Designing a minibinder against the UPF0250 protein HKO88_09215

A leucine at the very end of the target chain offers a binder both a hydrophobic side chain to pack against and backbone atoms for hydrogen bonding. It belongs to the UPF0250 protein HKO88_09215 of a Xanthomonadales bacterium, here paired with an 84-residue minibinder. All structures and binding outcomes that follow are computed, and none has been checked by experiment.

Target sequence, possibly a single domain of the protein: MASVNPPKNTQNEQETLFEFPCKFPVKAMGRDEKSLEALVTGIVLRHAELWMDEPVTTIPSSSGTYLSVTVTIEATSKPQLDRIYQDLTDCEQVLIAL

Starting binder: MSKLLKEFFEATLGVKSSEDFKFMEKYLKARGVKFTEKGGRAPYKLKPKSKSLKSLKKKGKKNPSVLKKAEEAFKKFEFILNKN

A model of the two together, with the target as the first chain:
């Protein structure tokens, strides 16, 4: 018996919203310390190039406890992104990244 | 409890109220995103998804913008965590 309606397991649920190459903002948060921006930037740009002159930006969190660093890259493949997020995960100063 | 997660969602996803944060956290957990908070860090992983989305989607219809943010956030989390 064939499935009459595409079920919840359609490829849209499993497919990414991202088609390569694409503009991809990498965001990482850590404590508000001088080295955080340089650490995050270095990790990300080890594997990617900035998207068209977009500067690395930082935003202090509302309490001032944390700093959010955004590095917007040209993402070219999923394995490239996997390497970036693995290195961010390995960096103790990065408390969470998306 | 999770000040880090709340401020992270605020800074990266524009989630500003405590109600919206709690909804976002519940939605992501129901979709299988698990945050493991230890040592001041909040790494995350994807576990088998929960089946109880119906009530969350109904609650989210009271605030359609936060539901849309939660759905978009999940897709990014899923994309990052889904390794080949």
């Amino acid at each position: 018996m064939a499935s009459v309606n595409p079920p919840k397991n359609t490829q849209n649920e499993q497919e990414t919203l991202f088609e390569f190459p694409c503009k991809f903002p990498v965001k990482a948060m850590g404590r508000d310390e001088k080295s955080l921006e340089a650490l995050v930037t270095g990790i990300v740009l080890r594997h990617a190039e900035l998207w068209m002159d977009e500067p690395v930006t930082t935003i202090p969190s509302s309490s001032g406890t944390y700093l959010s660093v955004t590095v917007t890259i040209e993402a070219t493949s999923k394995p490239q992104l996997d390497r970036i997020y693995q290195d961010l995960t390995d960096c103790e100063q990065v408390l969470i990244a998306l | 409890m999770s000040k880090l997660l709340k401020e992270f969602f605020e800074a990266t996803l524009g989630v500003k109220s405590s109600e919206d944060f709690k909804f976002m956290e519940k939605y992501l957990k129901a979709r299988g995103v698990k945050f493991t908070e230890k040592g001041g860090r909040a790494p995350y992983k994807l576990k088998p998804k929960s089946k109880s989305l119906k009530s969350l989607k109904k609650k989210g219809k009271k605030n359609p913008s936060v539901l849309k943010k939660a759905e978009e956030a999940f897709k990014k989390f899923e994309f990052i965590l889904n390794k080949n």

That terminal leucine is Leu98. In the starting model, the binder's first helix lies across the target's Met29 and Ile96 and reaches the loop at Ser61 to Ser63. Its second strand runs alongside target Leu95 to Ala97, while its fourth helix meets Phe24, Lys78 and Leu98. Each round makes replacements in the binder and compares the result with the best design so far, called the reference.

Round 1 introduces Ala11Val and Pro43Ile, which make the design a better predicted binder. In the first helix, Ala11 only grazes the target's Met29 and Ser68, whereas valine packs against both and reaches Ile59 and Ser61, plausibly filling spare room. Ile43 has no lasting target contact, but it may suit the second strand better than proline, and its neighbour Ala42 now packs on target Ile96. Either replacement could be responsible, and both enter the reference.

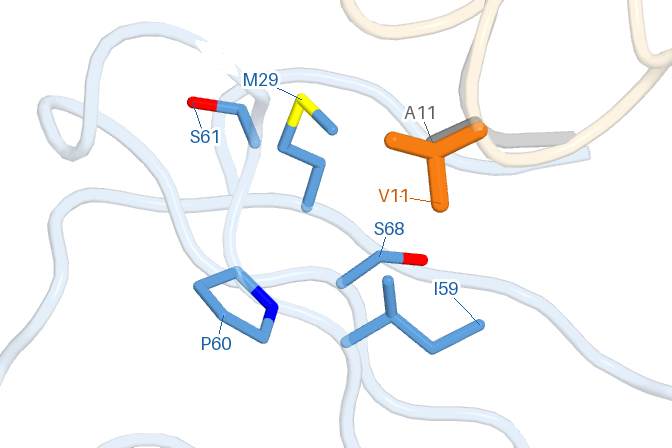
Ala11Val near Met29, Ile59, Ser61 and Ser68, with the old side chain gray, the new one orange and target residues blue. These views use one predicted model apiece and draw its polar contacts as dashes; the text counts only contacts that most of the models share.

Round 2 tries Glu7Asp and Val33Leu, and predicted affinity improves. The shorter acid keeps the hydrogen bonds to target Ser61 and Ser63 and the packing on Tyr66, while position 33, in the first strand, stays off the interface. Nearby, binder Lys3 gains a hydrogen bond to Ser63, and Glu10 gains one to the backbone of Ser62. A closer fit to this loop may help, though the cause is uncertain. Both replacements are carried forward.

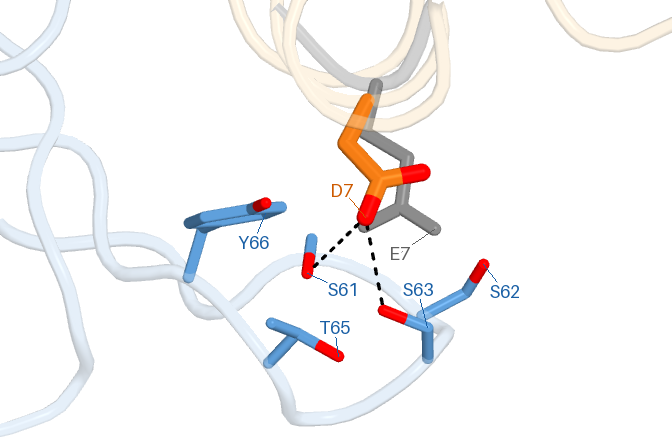
Glu7Asp beside target Ser61, Ser62, Ser63 and Tyr66.

With Asp7Asn and Ala42Val in round 3, the binder is expected to bind far worse. No reliable bound arrangement emerges, so only the old contacts offer clues. Asparagine removes the charge that faces the target's serines, and valine adds bulk where Ala42 pairs with the backbone of target Leu95. Either could be disruptive, and neither is kept.

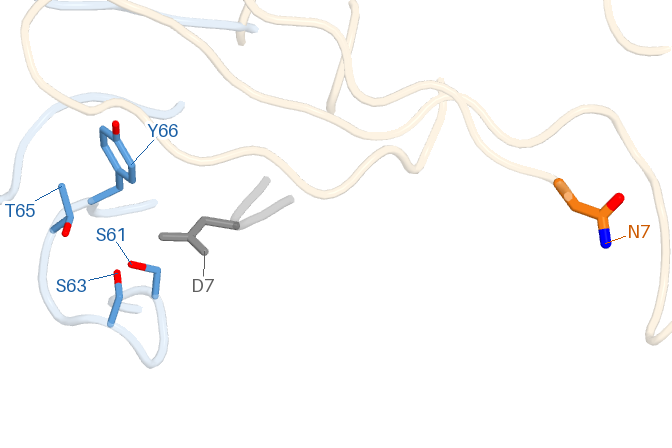
Asp7Asn near target Ser61, Ser63 and Tyr66, with the variant superimposed on the earlier pose.

Round 4 combines Phe8Val and Phe79Leu, and computed affinity falls sharply. Phe8 spans the target's Met29, Ile96, Ala97 and Leu98, but valine reaches only Met29 and Ile96. In the fourth helix, Leu79 loses the packing on target Phe20 and the backbone hydrogen bond to Lys78. Both smaller side chains probably cover the hydrophobic surface less well, and the reference stands.

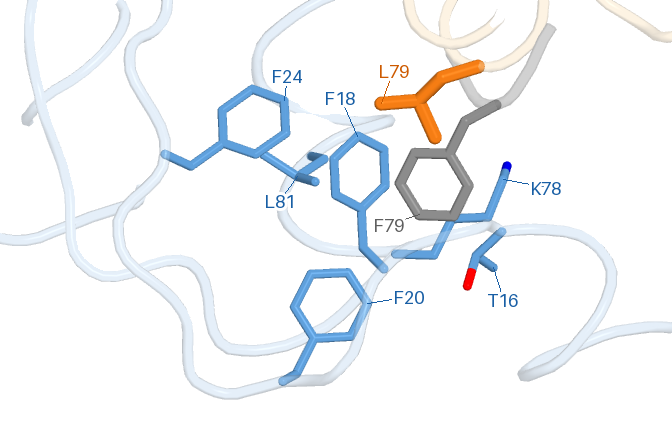
Phe79Leu among target Phe18, Phe20, Phe24, Lys78 and Leu81.

The binder bearing Asp7Glu and Glu25Tyr, in round 5, is predicted to hold the target better than the reference. The restored glutamate makes the same contacts as aspartate, and position 25, in the second helix, remains away from the target. The hydrogen bonds gained in round 2 disappear, so the contacts do not explain this improvement. Since each acid has now featured in a gain, neither can be called superior. This variant becomes the reference.

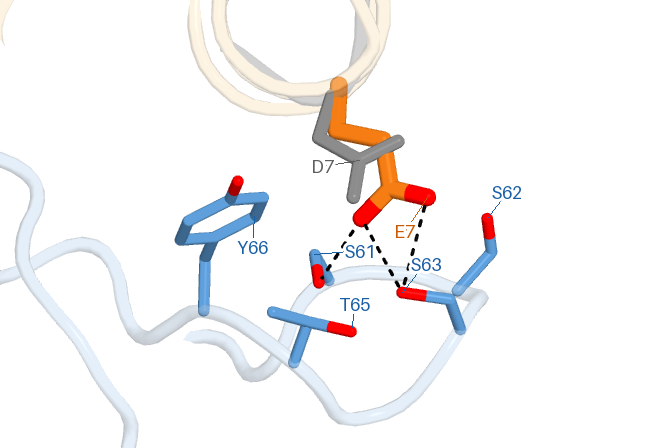
Asp7Glu beside target Ser61, Ser62, Ser63 and Tyr66.

Round 6 brings Arg41Trp and Ile80Phe, and modelled affinity drops far below the reference. The complex cannot be placed with confidence. Arg41 had donated hydrogen bonds to the backbone of target Thr89, Cys91 and Val94, a network that tryptophan is poorly equipped to reproduce. Ile80 had rested on Tyr85 and Leu98, where a ring may fit less well. Both replacements are dropped.

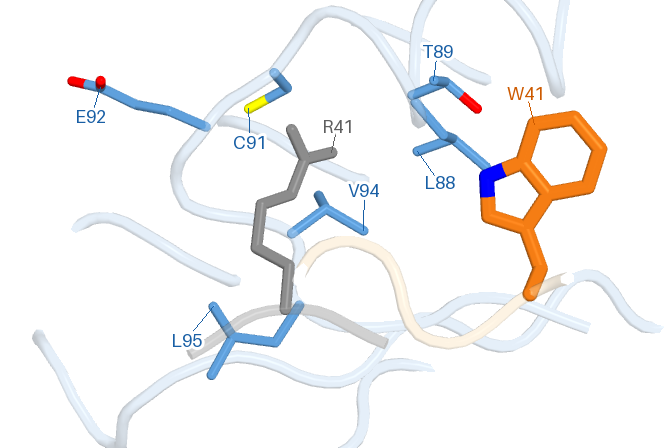
Arg41Trp near target Thr89, Cys91, Val94 and Leu95, with the variant superimposed on the earlier pose.

In round 7, Lys59Arg and Phe79Tyr give a roughly equivalent predicted binder. Position 59, in the third helix, does not engage the target. Tyr79 gives up packing on target Phe20 and Leu81, but packs on Leu17 and hydrogen-bonds to its backbone. The exchange appears about even, and the reference is unchanged.

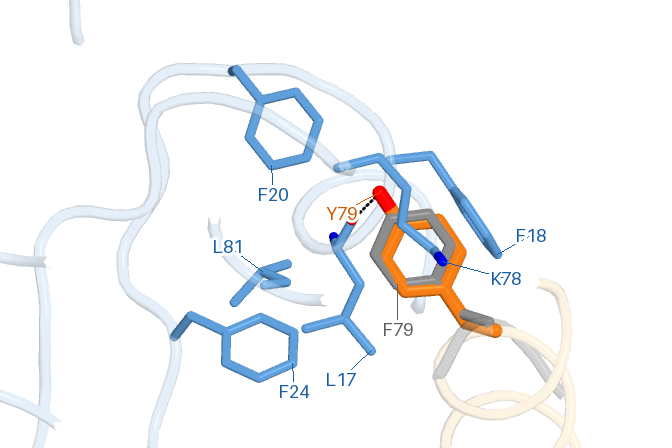
Phe79Tyr among target Leu17, Phe18, Phe24 and Lys78.

Round 8 tests Lys3Leu and Leu13Ile, and predicted affinity is severely compromised. The model yields no dependable complex. Leucine cannot supply the side-chain hydrogen bond from Lys3 to target Thr65. Leu13 only brushes target Leu98, but a branch close to the backbone could unsettle the first helix. These explanations cannot be separated, and the pair is discarded.

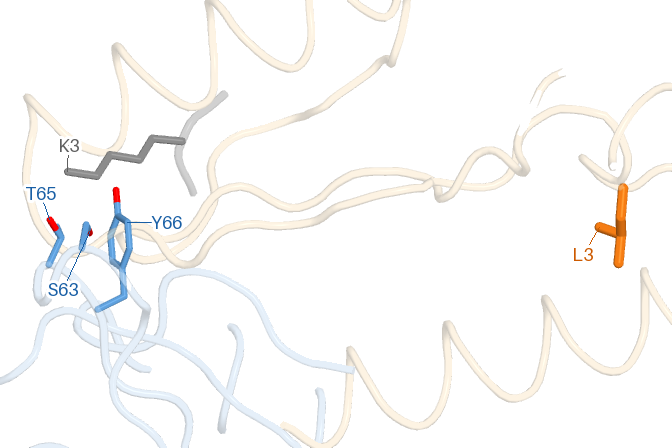
Lys3Leu near target Ser63, Thr65 and Tyr66, with the variant superimposed on the earlier pose.

With Lys26Leu and Phe79Tyr in round 9, the design is expected to bind about as well as before. Position 26, in the second helix, lies off the interface. This time Tyr79 packs only on target Phe18 and Lys78, keeping its backbone bond to the latter, while binder Asn84 gains a backbone hydrogen bond to Asp82. Position 79 thus seems to tolerate tyrosine even when its contacts vary. The reference stays.

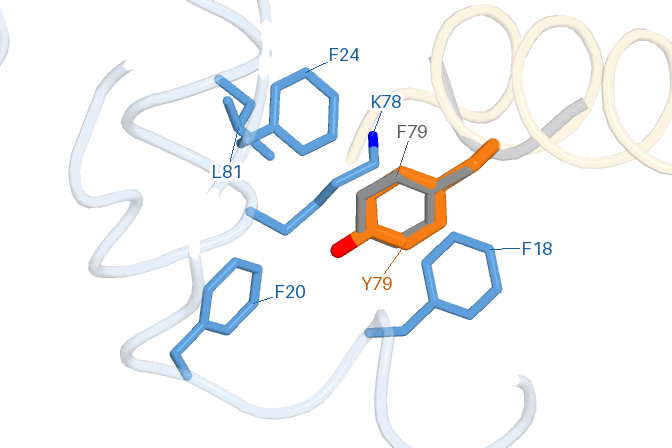
Phe79Tyr near target Phe18, Phe20, Phe24 and Lys78.

Round 10 pairs Tyr44Ser with Phe79Leu, and computed affinity goes down. Serine, presumably too short, loses the hydrogen bond from the second strand to the backbone of target Ala97. Leu79 again misses Phe20 but retains its bond to Lys78. The milder loss than in round 4 hints that Phe8Val was costly there, although the different partners prevent a clean comparison. Neither replacement is retained.

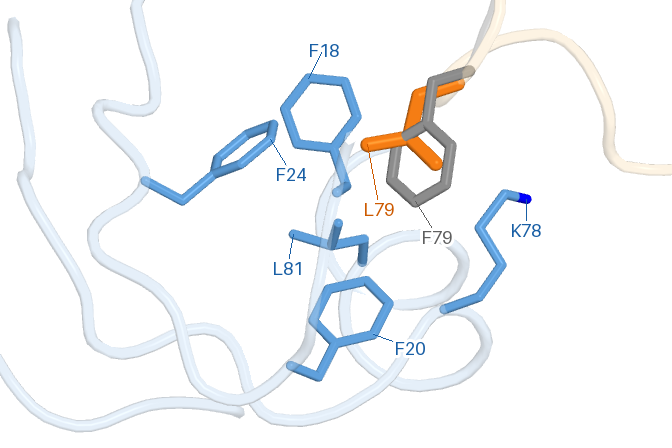
Phe79Leu beside target Phe18, Phe20, Phe24 and Leu81.

The binder carrying Lys76Phe and Ile80Phe, in round 11, is predicted to bind much more weakly than the reference. Lys76 packs on target Phe24 and Leu98 and hydrogen-bonds to the backbone of Pro25 and Leu98. Phenylalanine packs on Phe18 and Leu98 but forfeits those bonds. Phe80 trades Leu98 for Phe24 and Leu81, while binder Phe79 loses Phe20 and Phe24. The new rings may crowd their neighbour, and both are rejected.

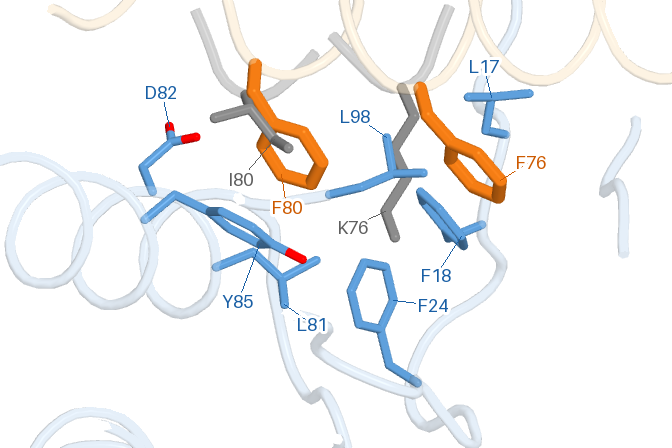
Lys76Phe and Ile80Phe among target Phe18, Phe24, Leu81, Tyr85 and Leu98.

Round 12 makes Glu10Asp and Lys76Pro, and modelled affinity decreases steeply. Asp10 keeps the hydrogen bond to target Ser62, but Pro76 touches only Phe24. The binder shifts on the target, and its Tyr44 loses the bond to Ala97. Proline is the likelier cause, since it removes the lysine's hydrogen bonds and can distort a helix. The reference stands.

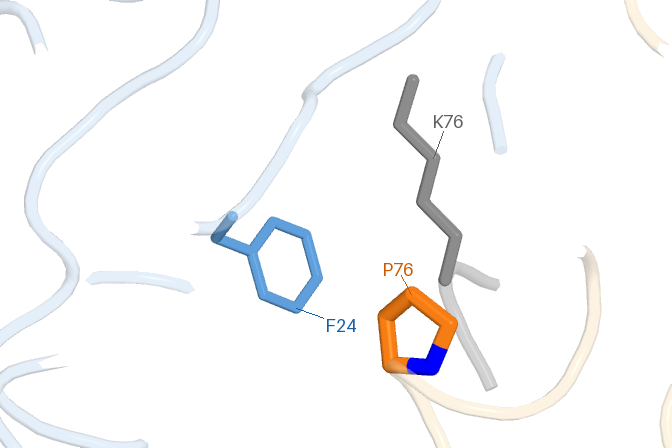
Lys76Pro beside target Phe24, with the old binder superimposed on the new pose.

In round 13, Phe77Tyr and Phe79Ala make a poorer predicted binder. Tyr77 packs on target Leu98 as phenylalanine did. Ala79 keeps its backbone bond to Lys78, but its packing shrinks to Phe18 alone. Removing the ring probably leaves this hydrophobic patch underfilled, though the added hydroxyl at 77 may also matter. The pair is set aside.

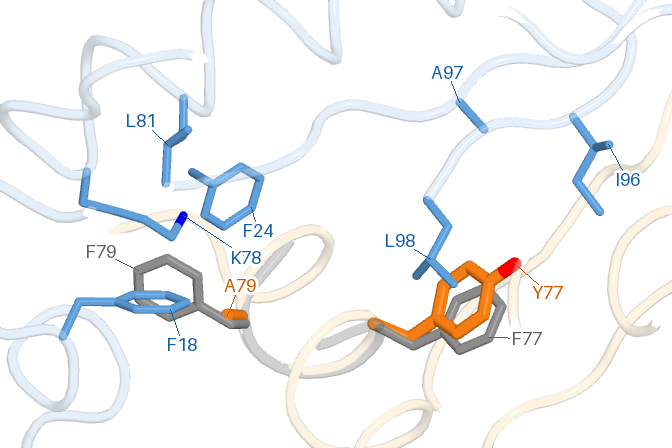
Phe79Ala and Phe77Tyr near target Phe18, Phe24, Lys78 and Leu98.

Round 14 applies Gly40Glu and Tyr44Ser, and predicted affinity suffers greatly. Ser44 again lacks the bond to target Ala97, while position 40 only skims Leu95 before and after. Binder Ala42 also loses its backbone pairing with Leu95 and its packing on Ile96. That did not happen in round 10, suggesting that the loop glycine helps position the strand. Neither replacement is kept.

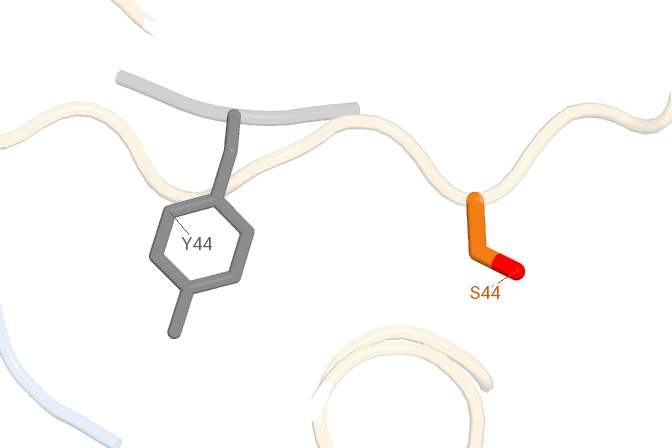
Tyr44Ser, with the old binder superimposed on the new pose and no target residue close enough to show.

With Glu10Lys and Val11Lys in round 15, the design is expected to bind worse. Lys10 still hydrogen-bonds to target Ser62, but Lys11 loses Ser68 and brings a charge near the hydrophobic Met29 and Ile59. Binder Glu7 exchanges its bonds to Ser61 and Ser63 for one to the Ser62 backbone, perhaps diverted by the new positive charges. The reference is unchanged.

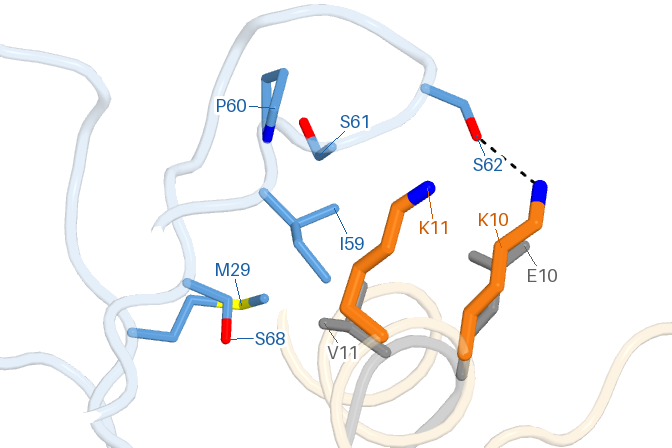
Val11Lys and Glu10Lys near target Met29, Ile59, Ser61, Ser62 and Ser68.

Round 16 introduces Leu5Tyr and Phe8Tyr, and computed affinity declines. Tyr5 packs on target Ile96, which leucine hardly reached, and Tyr8 trades packing on Ala97 for a hydrogen bond to the Leu98 backbone. Meanwhile, binder Leu4 and Val11 lose Met29, and Lys76 loses its packing on Leu98. The larger side chains seem to gain contacts at their neighbours' expense, and neither is adopted.

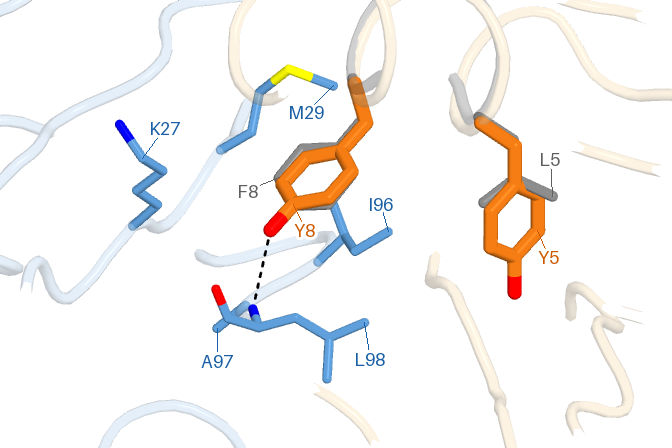
Phe8Tyr and Leu5Tyr near target Met29, Ile96, Ala97 and Leu98.

The best design overall is the reference from round 5, which carries Ala11Val, Glu25Tyr, Val33Leu and Pro43Ile. It is predicted to bind far better than the starting design, with a confidently modelled interface.

Final binder: MSKLLKEFFEVTLGVKSSEDFKFMYKYLKARGLKFTEKGGRAIYKLKPKSKSLKSLKKKGKKNPSVLKKAEEAFKKFEFILNKN

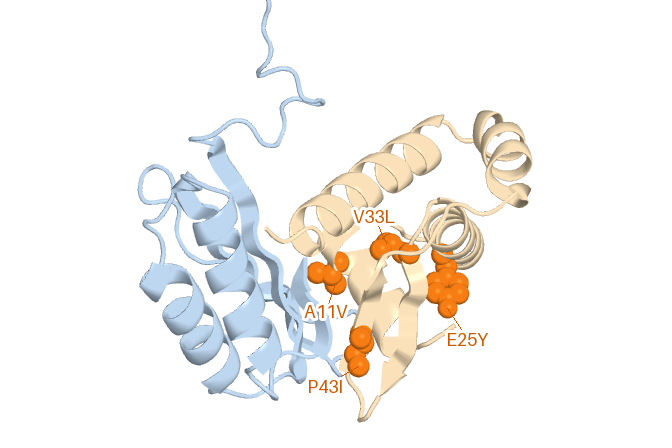
The final complex, with the target pale blue, the binder pale orange and side chains that differ from the start as orange spheres.

Because replacements came in pairs, the lessons for single positions remain inferences. In the binder's first helix, the predictions favor phenylalanine at 8 and a compact hydrophobic residue such as valine at 11, both over the target's Met29. An acid at 7 and lysine at 3 suit the polar loop from Ser61 to Thr65. Along the target's terminal strand, they favor Gly40 leading into Arg41, a small Ala42 and Tyr44, with the latter three bonding to the target backbone. In the fourth helix, they favor Lys76 against the backbone of Pro25 and Leu98, phenylalanine or tyrosine at 79, and isoleucine at 80. They weigh against shrinking the aromatic side chains, adding lysines at 10 and 11, placing proline at 76, or exchanging hydrogen-bonding lysine and arginine for hydrophobic bulk.